Design review of a nanobody against a Paenibacillus lipase-type protein

The starting design was a 123-residue nanobody set against a fungal lipase-type domain-containing protein from Paenibacillus. It met a largely loop-built surface with all three CDRs and part of its framework. Both the complexes and the binding outcomes described here were computed, not measured.

Target sequence, possibly one domain of the protein: MTIASNRAIQLAAIVYQAIRQYNNNGKFKLPPGYKLAAVLGSKEVPYLGFILESGKSIVIALRGTAAVSELKRDLQFDQIPFPFVRNAGLTHRGFTELYASALREPIMSYLNKASPKKRLYLAGHSIGGSLVTLCALDLVYHTPFKQPVVYTFGAPKAGNPDFVRQFNRRIKHSTHIANRYDFVPLLPPSFDKTVYRHVRYRYLIRFQNKGLRGSHSIKSYYKELVRRRAGRSRPYYNGSPKGLLSAP

Starting nanobody, numbered sequentially along the chain: QVQLVESGGGLAQAGGSLRLSCAASGRISIGDLMAWFRQPPGKEREFVAAGLQVGDLTYYADSVKGRFTISRDNAKNTVYLQMNSLKPEDTAVYYCAAKDLRSSSDSRDFDYWGQGTQVTVSS

Predicted starting complex, target first:
Amino acid sequence: MTIASNRAIQLAAIVYQAIRQYNNNGKFKLPPGYKLAAVLGSKEVPYLGFILESGKSIVIALRGTAAVSELKRDLQFDQIPFPFVRNAGLTHRGFTELYASALREPIMSYLNKASPKKRLYLAGHSIGGSLVTLCALDLVYHTPFKQPVVYTFGAPKAGNPDFVRQFNRRIKHSTHIANRYDFVPLLPPSFDKTVYRHVRYRYLIRFQNKGLRGSHSIKSYYKELVRRRAGRSRPYYNGSPKGLLSAP
Amino acid sequence: QVQLVESGGGLAQAGGSLRLSCAASGRISIGDLMAWFRQPPGKEREFVAAGLQVGDLTYYADSVKGRFTISRDNAKNTVYLQMNSLKPEDTAVYYCAAKDLRSSSDSRDFDYWGQGTQVTVSS
């Protein structure tokens, strides 16, 4: 719990910077010891996130959104066979198509050139959490990185039980953090001919803020994780809890 | 403990309109996800429309897109299905269903069902 919680705080702060990048035309704060290795996104969906590299680690961080309208488009419930791994079940059509069109090639190209001795971290918030979930399974079949560490915050479900079984078999270090009052991890709902399930391992936290934004935002997830670690915190940039959530 | 009661069914001519209502009885609010299903004569029950309270998200079967609209009135604890441009193929018993996603988001099953209301569309 303590090591994972400390890691969760740092990755949540990094994912928050992916939203900063989006909102500030590419500008964000690098964590100490990291350089920007790549910007992720497409012309249609700019600044989805980035790849950061340090001497010992690689971090791929993907943003979500606070905008309900983007959730409406991305939460159509249709499923398709996961196209990148044989017999890996069904995944959300919209998430899979976005991953394929905007993210897959740059990520795979980078990882196949990078040192496989570095520890690979994947982190995502909201739809970005579902996108890193898809990416994790894909990359263990197609890159030298066989043991990625995955963290998600407030992520919707990415696929059906068959996909979940394949993911859980191959990905041993995966932590999916959900606020009990955040509605997004309950989506997409299973109904009619489709079934959605979460991959393991789920970590439930509880905080209640007014409105969907307050219970779902990566900033709120970060603040609650810091509150839970009060007195044992290892702050992200400055060695202080106050420096981690100060978004300019 | 949620009881759902449909109303507004009846006979309509092709091209006409009907509005179905689904009221939750008692003190319990309608669910996070509300849906309409229908059972045509001699066929299995099929999905028609669903409305998710959060974000006002709606979903429609391809056969009814553009013709049917699901909506809700939380003050009246009621869900509606506005059916326009009716076709004889829309003849069915229509059922309202509700699901609380916090307890059953992973299941395809709905927690509560109404008794159904007949819609008959003549040519």

Target Phe191 sat among binder Leu33, Phe47, Ala50, Tyr59, Arg108 and Phe110. In CDR3, Asp106 formed a salt bridge with target Lys157, while Lys99 and Ser105 hydrogen-bonded to the backbone of target Ser190. CDR2 lay against target Lys72, Leu75, Phe77, Phe183, Leu187 and Leu212.

Round 1, Ser29Asp + Asp56Gly + Arg108Val, left predicted binding about the same, and the start remained the running best. Binder position 29 made no steady contact either way, and Asp56 had only grazed target Lys72. Val108 still rested on target Ser190 and Phe191 but gave up Val195 and a hydrogen bond to the Asp192 backbone, suggesting that those contacts were dispensable.

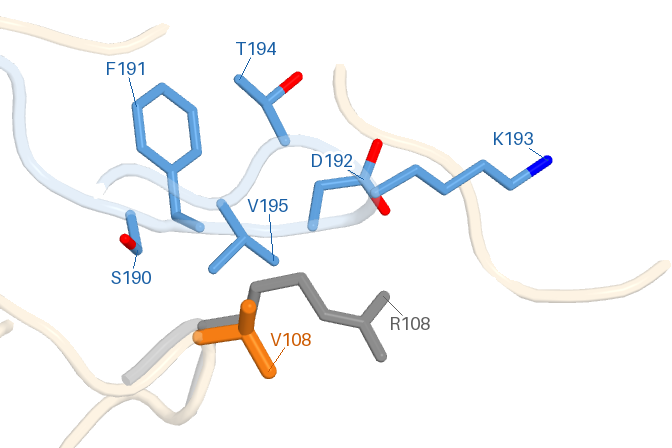
Arg108Val is shown with the old side chain in gray, the new one in orange and target Ser190 through Val195 in blue. Here and below, any dashes link polar atoms that lie close in one sampled model; the text counts only contacts that most of the models share.

In round 2, Gly55Ser + Phe110Tyr was predicted to impair binding and was dropped. Binder Ser55 brushed target Leu212, and Tyr110 kept the contact with target Phe191. The pose shifted, however, bringing binder Asp62 near target Asp78 and breaking a hydrogen bond from binder Arg102 to the target Arg180 backbone. Repulsion between the acids may have contributed.

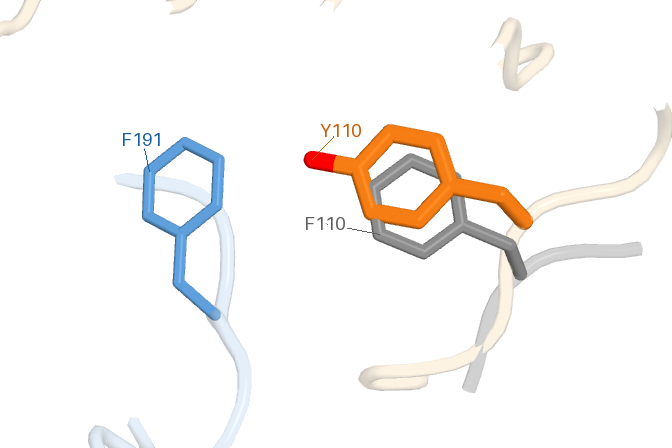
Phe110Tyr is shown beside target Phe191.

Round 3 tried Asp56Gly + Arg108Ile, which was computed to be unfavorable. The nanobody took a different pose, with Ile108 leaving the target's Phe191 loop for Pro185, Leu186, His198, Arg202 and Leu204. The contacts did not explain why this pair moved the binder when the similar changes of round 1 were tolerated.

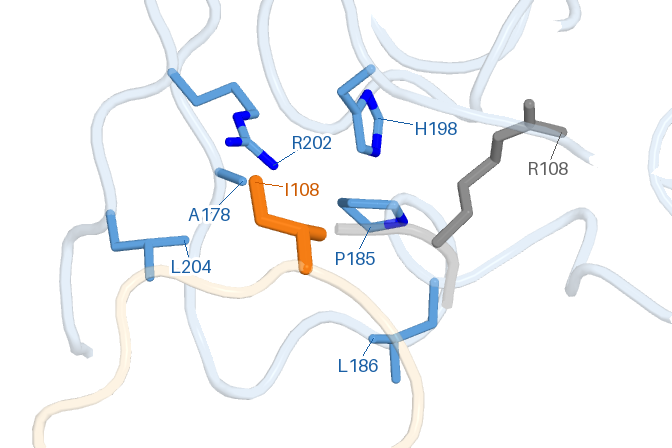
Arg108Ile is shown near target Pro185, Leu186, His198 and Arg202, with the old binder laid onto the new pose.

Asp56Glu + Tyr59His, in round 4, was predicted to improve binding and became the running best. The longer Glu56 reached target Arg73. His59 preserved the ring packing against target Phe77 and Phe191, and hydrogen-bonded to Gln76 in place of the Leu75 backbone. Binder Ser105 also gained a hydrogen bond to target Lys157. Either change could have supplied the benefit.

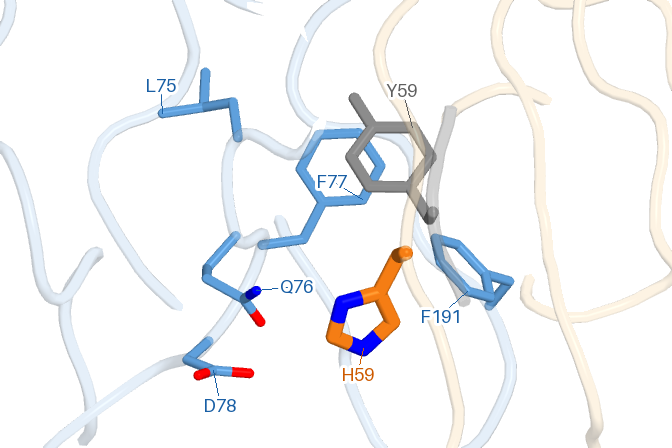
Tyr59His is shown with target Leu75, Gln76, Phe77 and Phe191.

Round 5 added Asp32Tyr + Leu101Glu and was predicted to destabilize the complex. Tyr32 found no steady partner. Leu101 had touched target Leu186 and Pro189, whereas Glu101 kept only the proline, and nearby binder Ser105 and Asp106 lost hydrogen bonds. A carboxylate probably suited this nonpolar patch poorly, although its effect was not isolated.

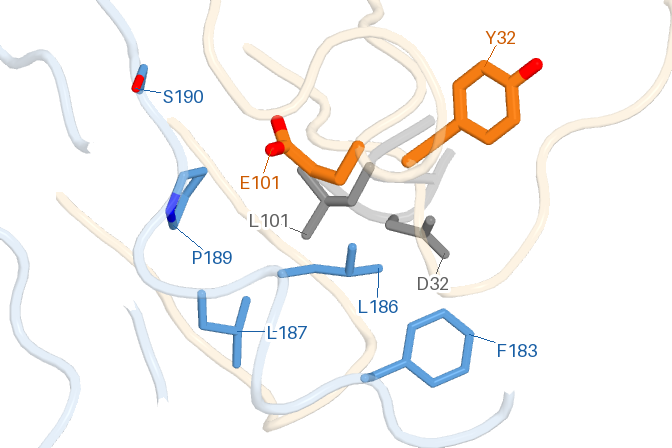
Leu101Glu and Asp32Tyr are shown with target Phe183, Leu186 and Pro189.

For round 6, Leu33Ile + Leu52Phe was computed to be unfavorable. Phe52 extended from target Leu187 to Phe77 and Pro189, but binder Ile33 and Ala50 both lost touch with target Phe191. Loosening the enclosure around that ring may have outweighed the added packing.

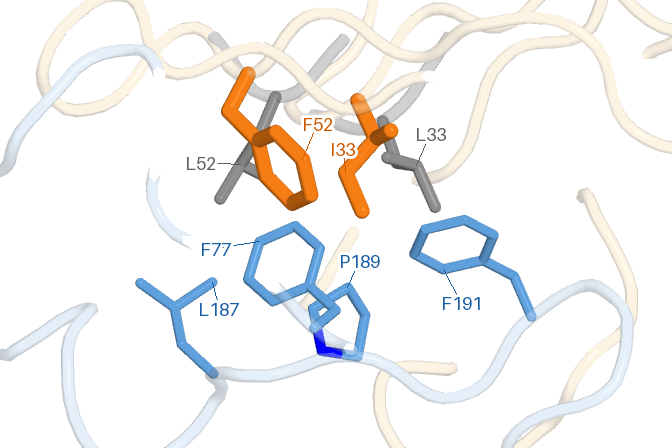
Leu52Phe and Leu33Ile are shown with target Phe77, Leu187, Pro189 and Phe191.

Round 7, Leu57Phe + Asp106Phe, was predicted to impair binding. Phe57 kept target Leu75 and Phe77 but lost Leu71. Phe106 still lay against target Arg197, without the salt bridge to Lys157 or the backbone hydrogen bonds to Ser190 and Arg197. Removing an acid from between basic residues was a plausible cost.

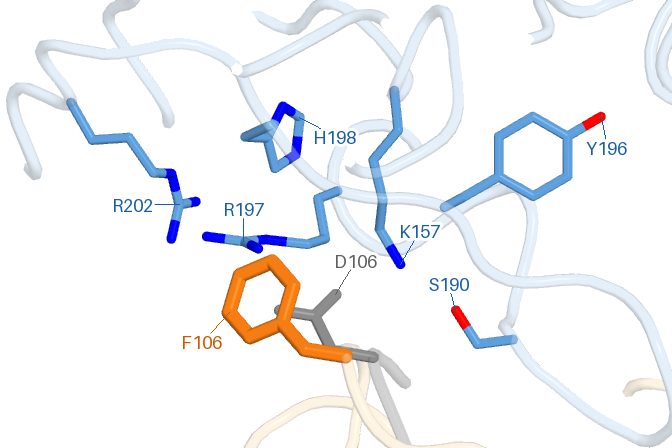
Asp106Phe is shown with target Lys157, Ser190 and Arg197.

In round 8, Gly31Thr + Gly55Phe was predicted to stabilize the complex and was carried forward. Neither glycine had offered much contact. Thr31 now met target Phe183, while Phe55 settled among target Leu71, Leu75, Phe183 and Leu187, the last of which binder Leu52 released. Covering this hydrophobic surface probably helped, though the share of each change was unknown.

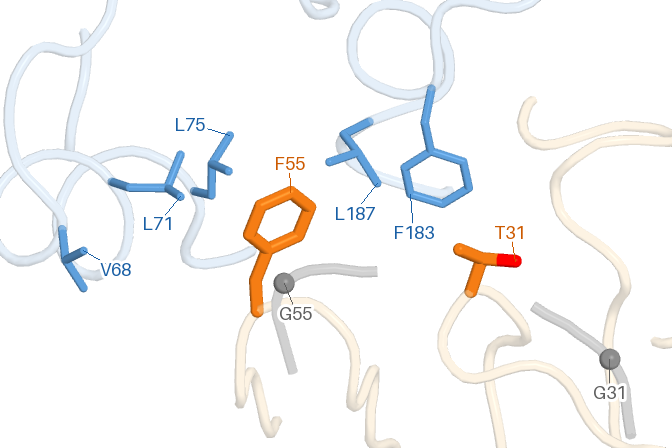
Gly55Phe and Gly31Thr are shown with target Val68, Leu71, Leu75, Phe183 and Leu187.

Glu56Asp + Leu101Thr, in round 9, was computed to be roughly neutral and was not kept. In the running best, Glu56 had formed a salt bridge with target Lys72, which the shorter Asp56 scarcely reached. Thr101 held target Phe183 but lost Pro189. Neither that salt bridge nor the leucine's bulk appeared essential.

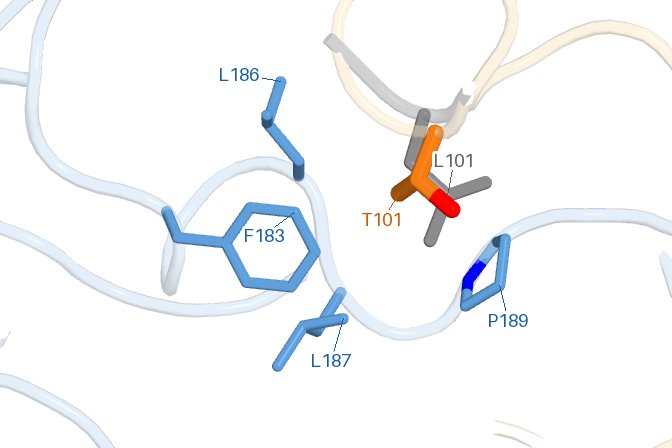
Leu101Thr is shown with target Phe183, Leu186, Leu187 and Pro189.

Round 10 introduced Leu57Phe + Asp106Gly, which was predicted to destabilize the complex. Phe57 lost the leucine's contact with target Gln76, and binder Phe55 came away from target Leu71. Gly106 retained only a backbone hydrogen bond to target Arg197. Because rounds 7 and 10 both combined Phe57 with loss of the acid, they could not separate the two effects.

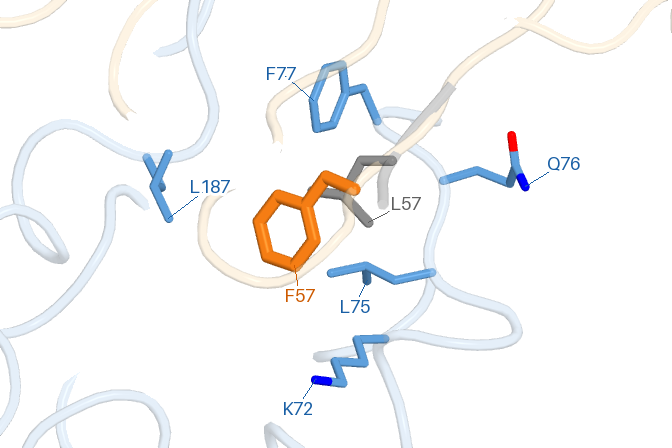
Leu57Phe is shown with target Leu75, Gln76 and Phe77.

In round 11, Leu57Met + Asp100Asn + Leu101Thr was computed to be favorable, giving a new running best. Met57 kept target Leu75, Gln76 and Phe77 and also reached Pro188, while the backbones of binder Glu56 and Thr58 gained hydrogen bonds to target Gln76. The flexible methionine may have let CDR2 seat more closely. Thr101 covered target Phe183 and Pro189 as leucine had. Binder position 100 made no steady contact, though removing its charge could have mattered indirectly.

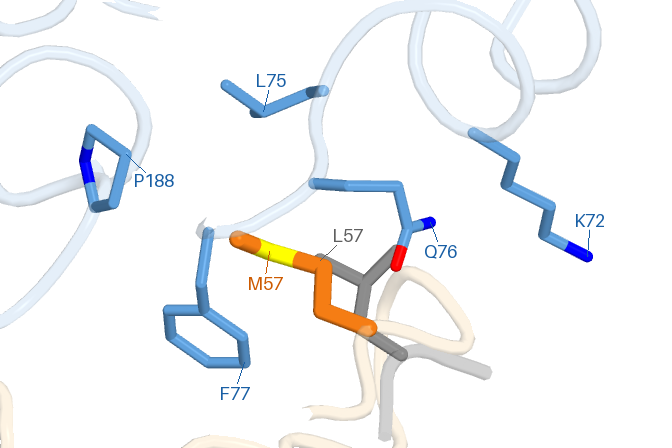
Leu57Met is shown with target Leu75, Gln76, Phe77 and Pro188.

Round 12, Phe55Leu + Asp106Glu, was predicted to impair binding. Leu55 exchanged target Val68 and Leu187 for Lys72 and Leu75. Glu106 formed its salt bridge with target Arg197 instead of Lys157, and binder Lys99 lost its hydrogen bond to target Ser190. Both changes conserved chemical character, so shape or reach probably mattered at one or both positions.

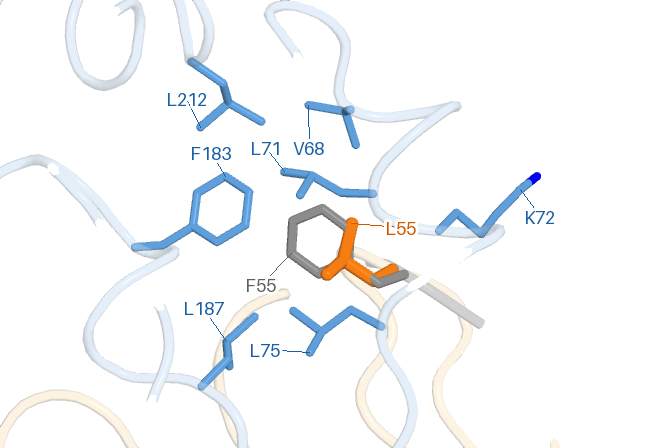
Phe55Leu is shown with target Val68, Leu71, Lys72, Leu75, Phe183 and Leu187.

Thr31Ser + Arg102Lys + Ser105Gly, in round 13, was computed to be strongly unfavorable. Ser31 moved from target Phe183 to Leu212, and Lys102 lost the arginine's packing against target Phe183 and Leu186. Gly105 kept none of the serine's hydrogen bonds to target Lys157, Leu186 and Ser190. The pose shifted, separating binder Leu33 and Phe47 from target Phe191. Losing the hydroxyl and freeing the backbone may have unseated CDR3, but the other changes could also have contributed.

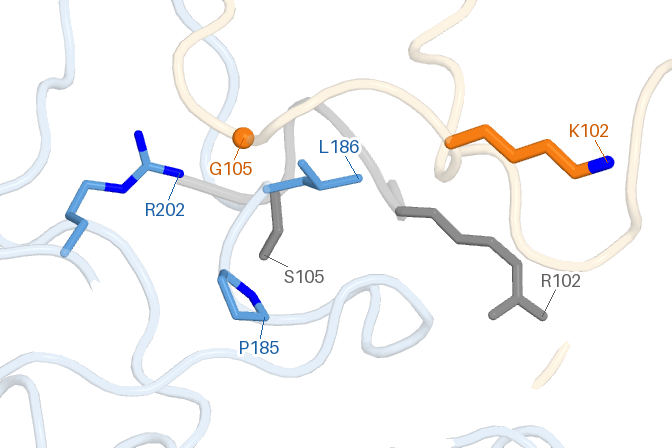
Ser105Gly and Arg102Lys are shown near target Pro185, Leu186 and Arg202, with the old binder laid onto the new pose.

Round 14 tried Thr58Lys + Arg108Val, which made no clear difference to predicted binding and was not kept. Binder position 58 bonded to target Gln76 through its backbone, so lysine preserved the interaction. Val108 traded contacts with target Asp192 and Val195 for packing against Ser190 and Phe191, echoing the tolerance seen in round 1.

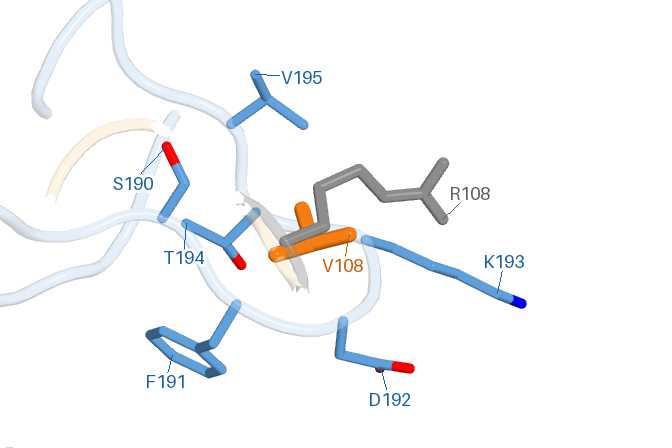
Arg108Val is shown beside target Ser190 through Val195.

The best design overall came from round 11 and was predicted to bind far better than the start, with a confidently modeled interface. It carried Gly31Thr + Gly55Phe + Asp56Glu + Leu57Met + Tyr59His + Asp100Asn + Leu101Thr.

Final sequence: QVQLVESGGGLAQAGGSLRLSCAASGRISITDLMAWFRQPPGKEREFVAAGLQVFEMTHYADSVKGRFTISRDNAKNTVYLQMNSLKPEDTAVYYCAAKNTRSSSDSRDFDYWGQGTQVTVSS

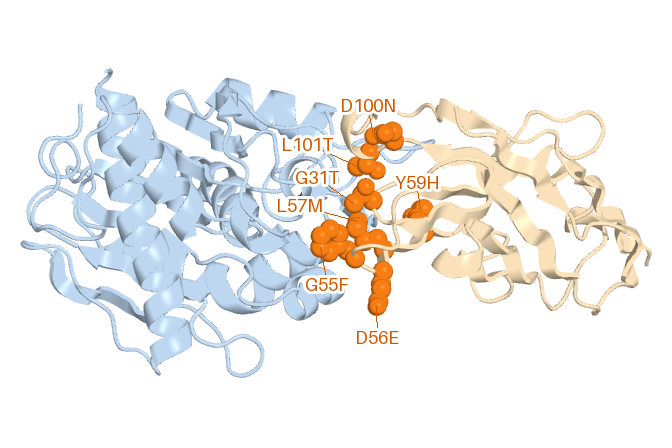
The whole final complex is shown with the target in pale blue, the binder in pale orange and the side chains that differ from the start as orange spheres.

Taken together, the predictions favored a binder that covered the target's hydrophobic surface while holding a polar anchor in CDR3. Target Phe191 was best kept enclosed by binder Leu33, Phe47, Ala50, His59 and Phe110. The preferred CDR2 had an aromatic ring at 55 between target Leu71 and Phe183, a flexible nonpolar chain at 57, and a backbone within bonding reach of target Gln76. Threonines at binder 31 and 101 suited the surface around target Phe183. The anchor comprised binder Ser105 and Asp106 against target Lys157, Ser190 and Arg197, with binder Arg102 packed nearby. Binder positions 29 and 58 tolerated substitution, 56 accepted either acid, and 108 accepted valine.

The predictions disfavored designs that replaced binder Ser105 or Asp106, opened the enclosure around target Phe191, or displaced the pose, as well as those carrying binder Leu55, Phe57, Glu101 or Ile108. Since every round combined changes, these preferences were firmer for the combinations than for any single residue.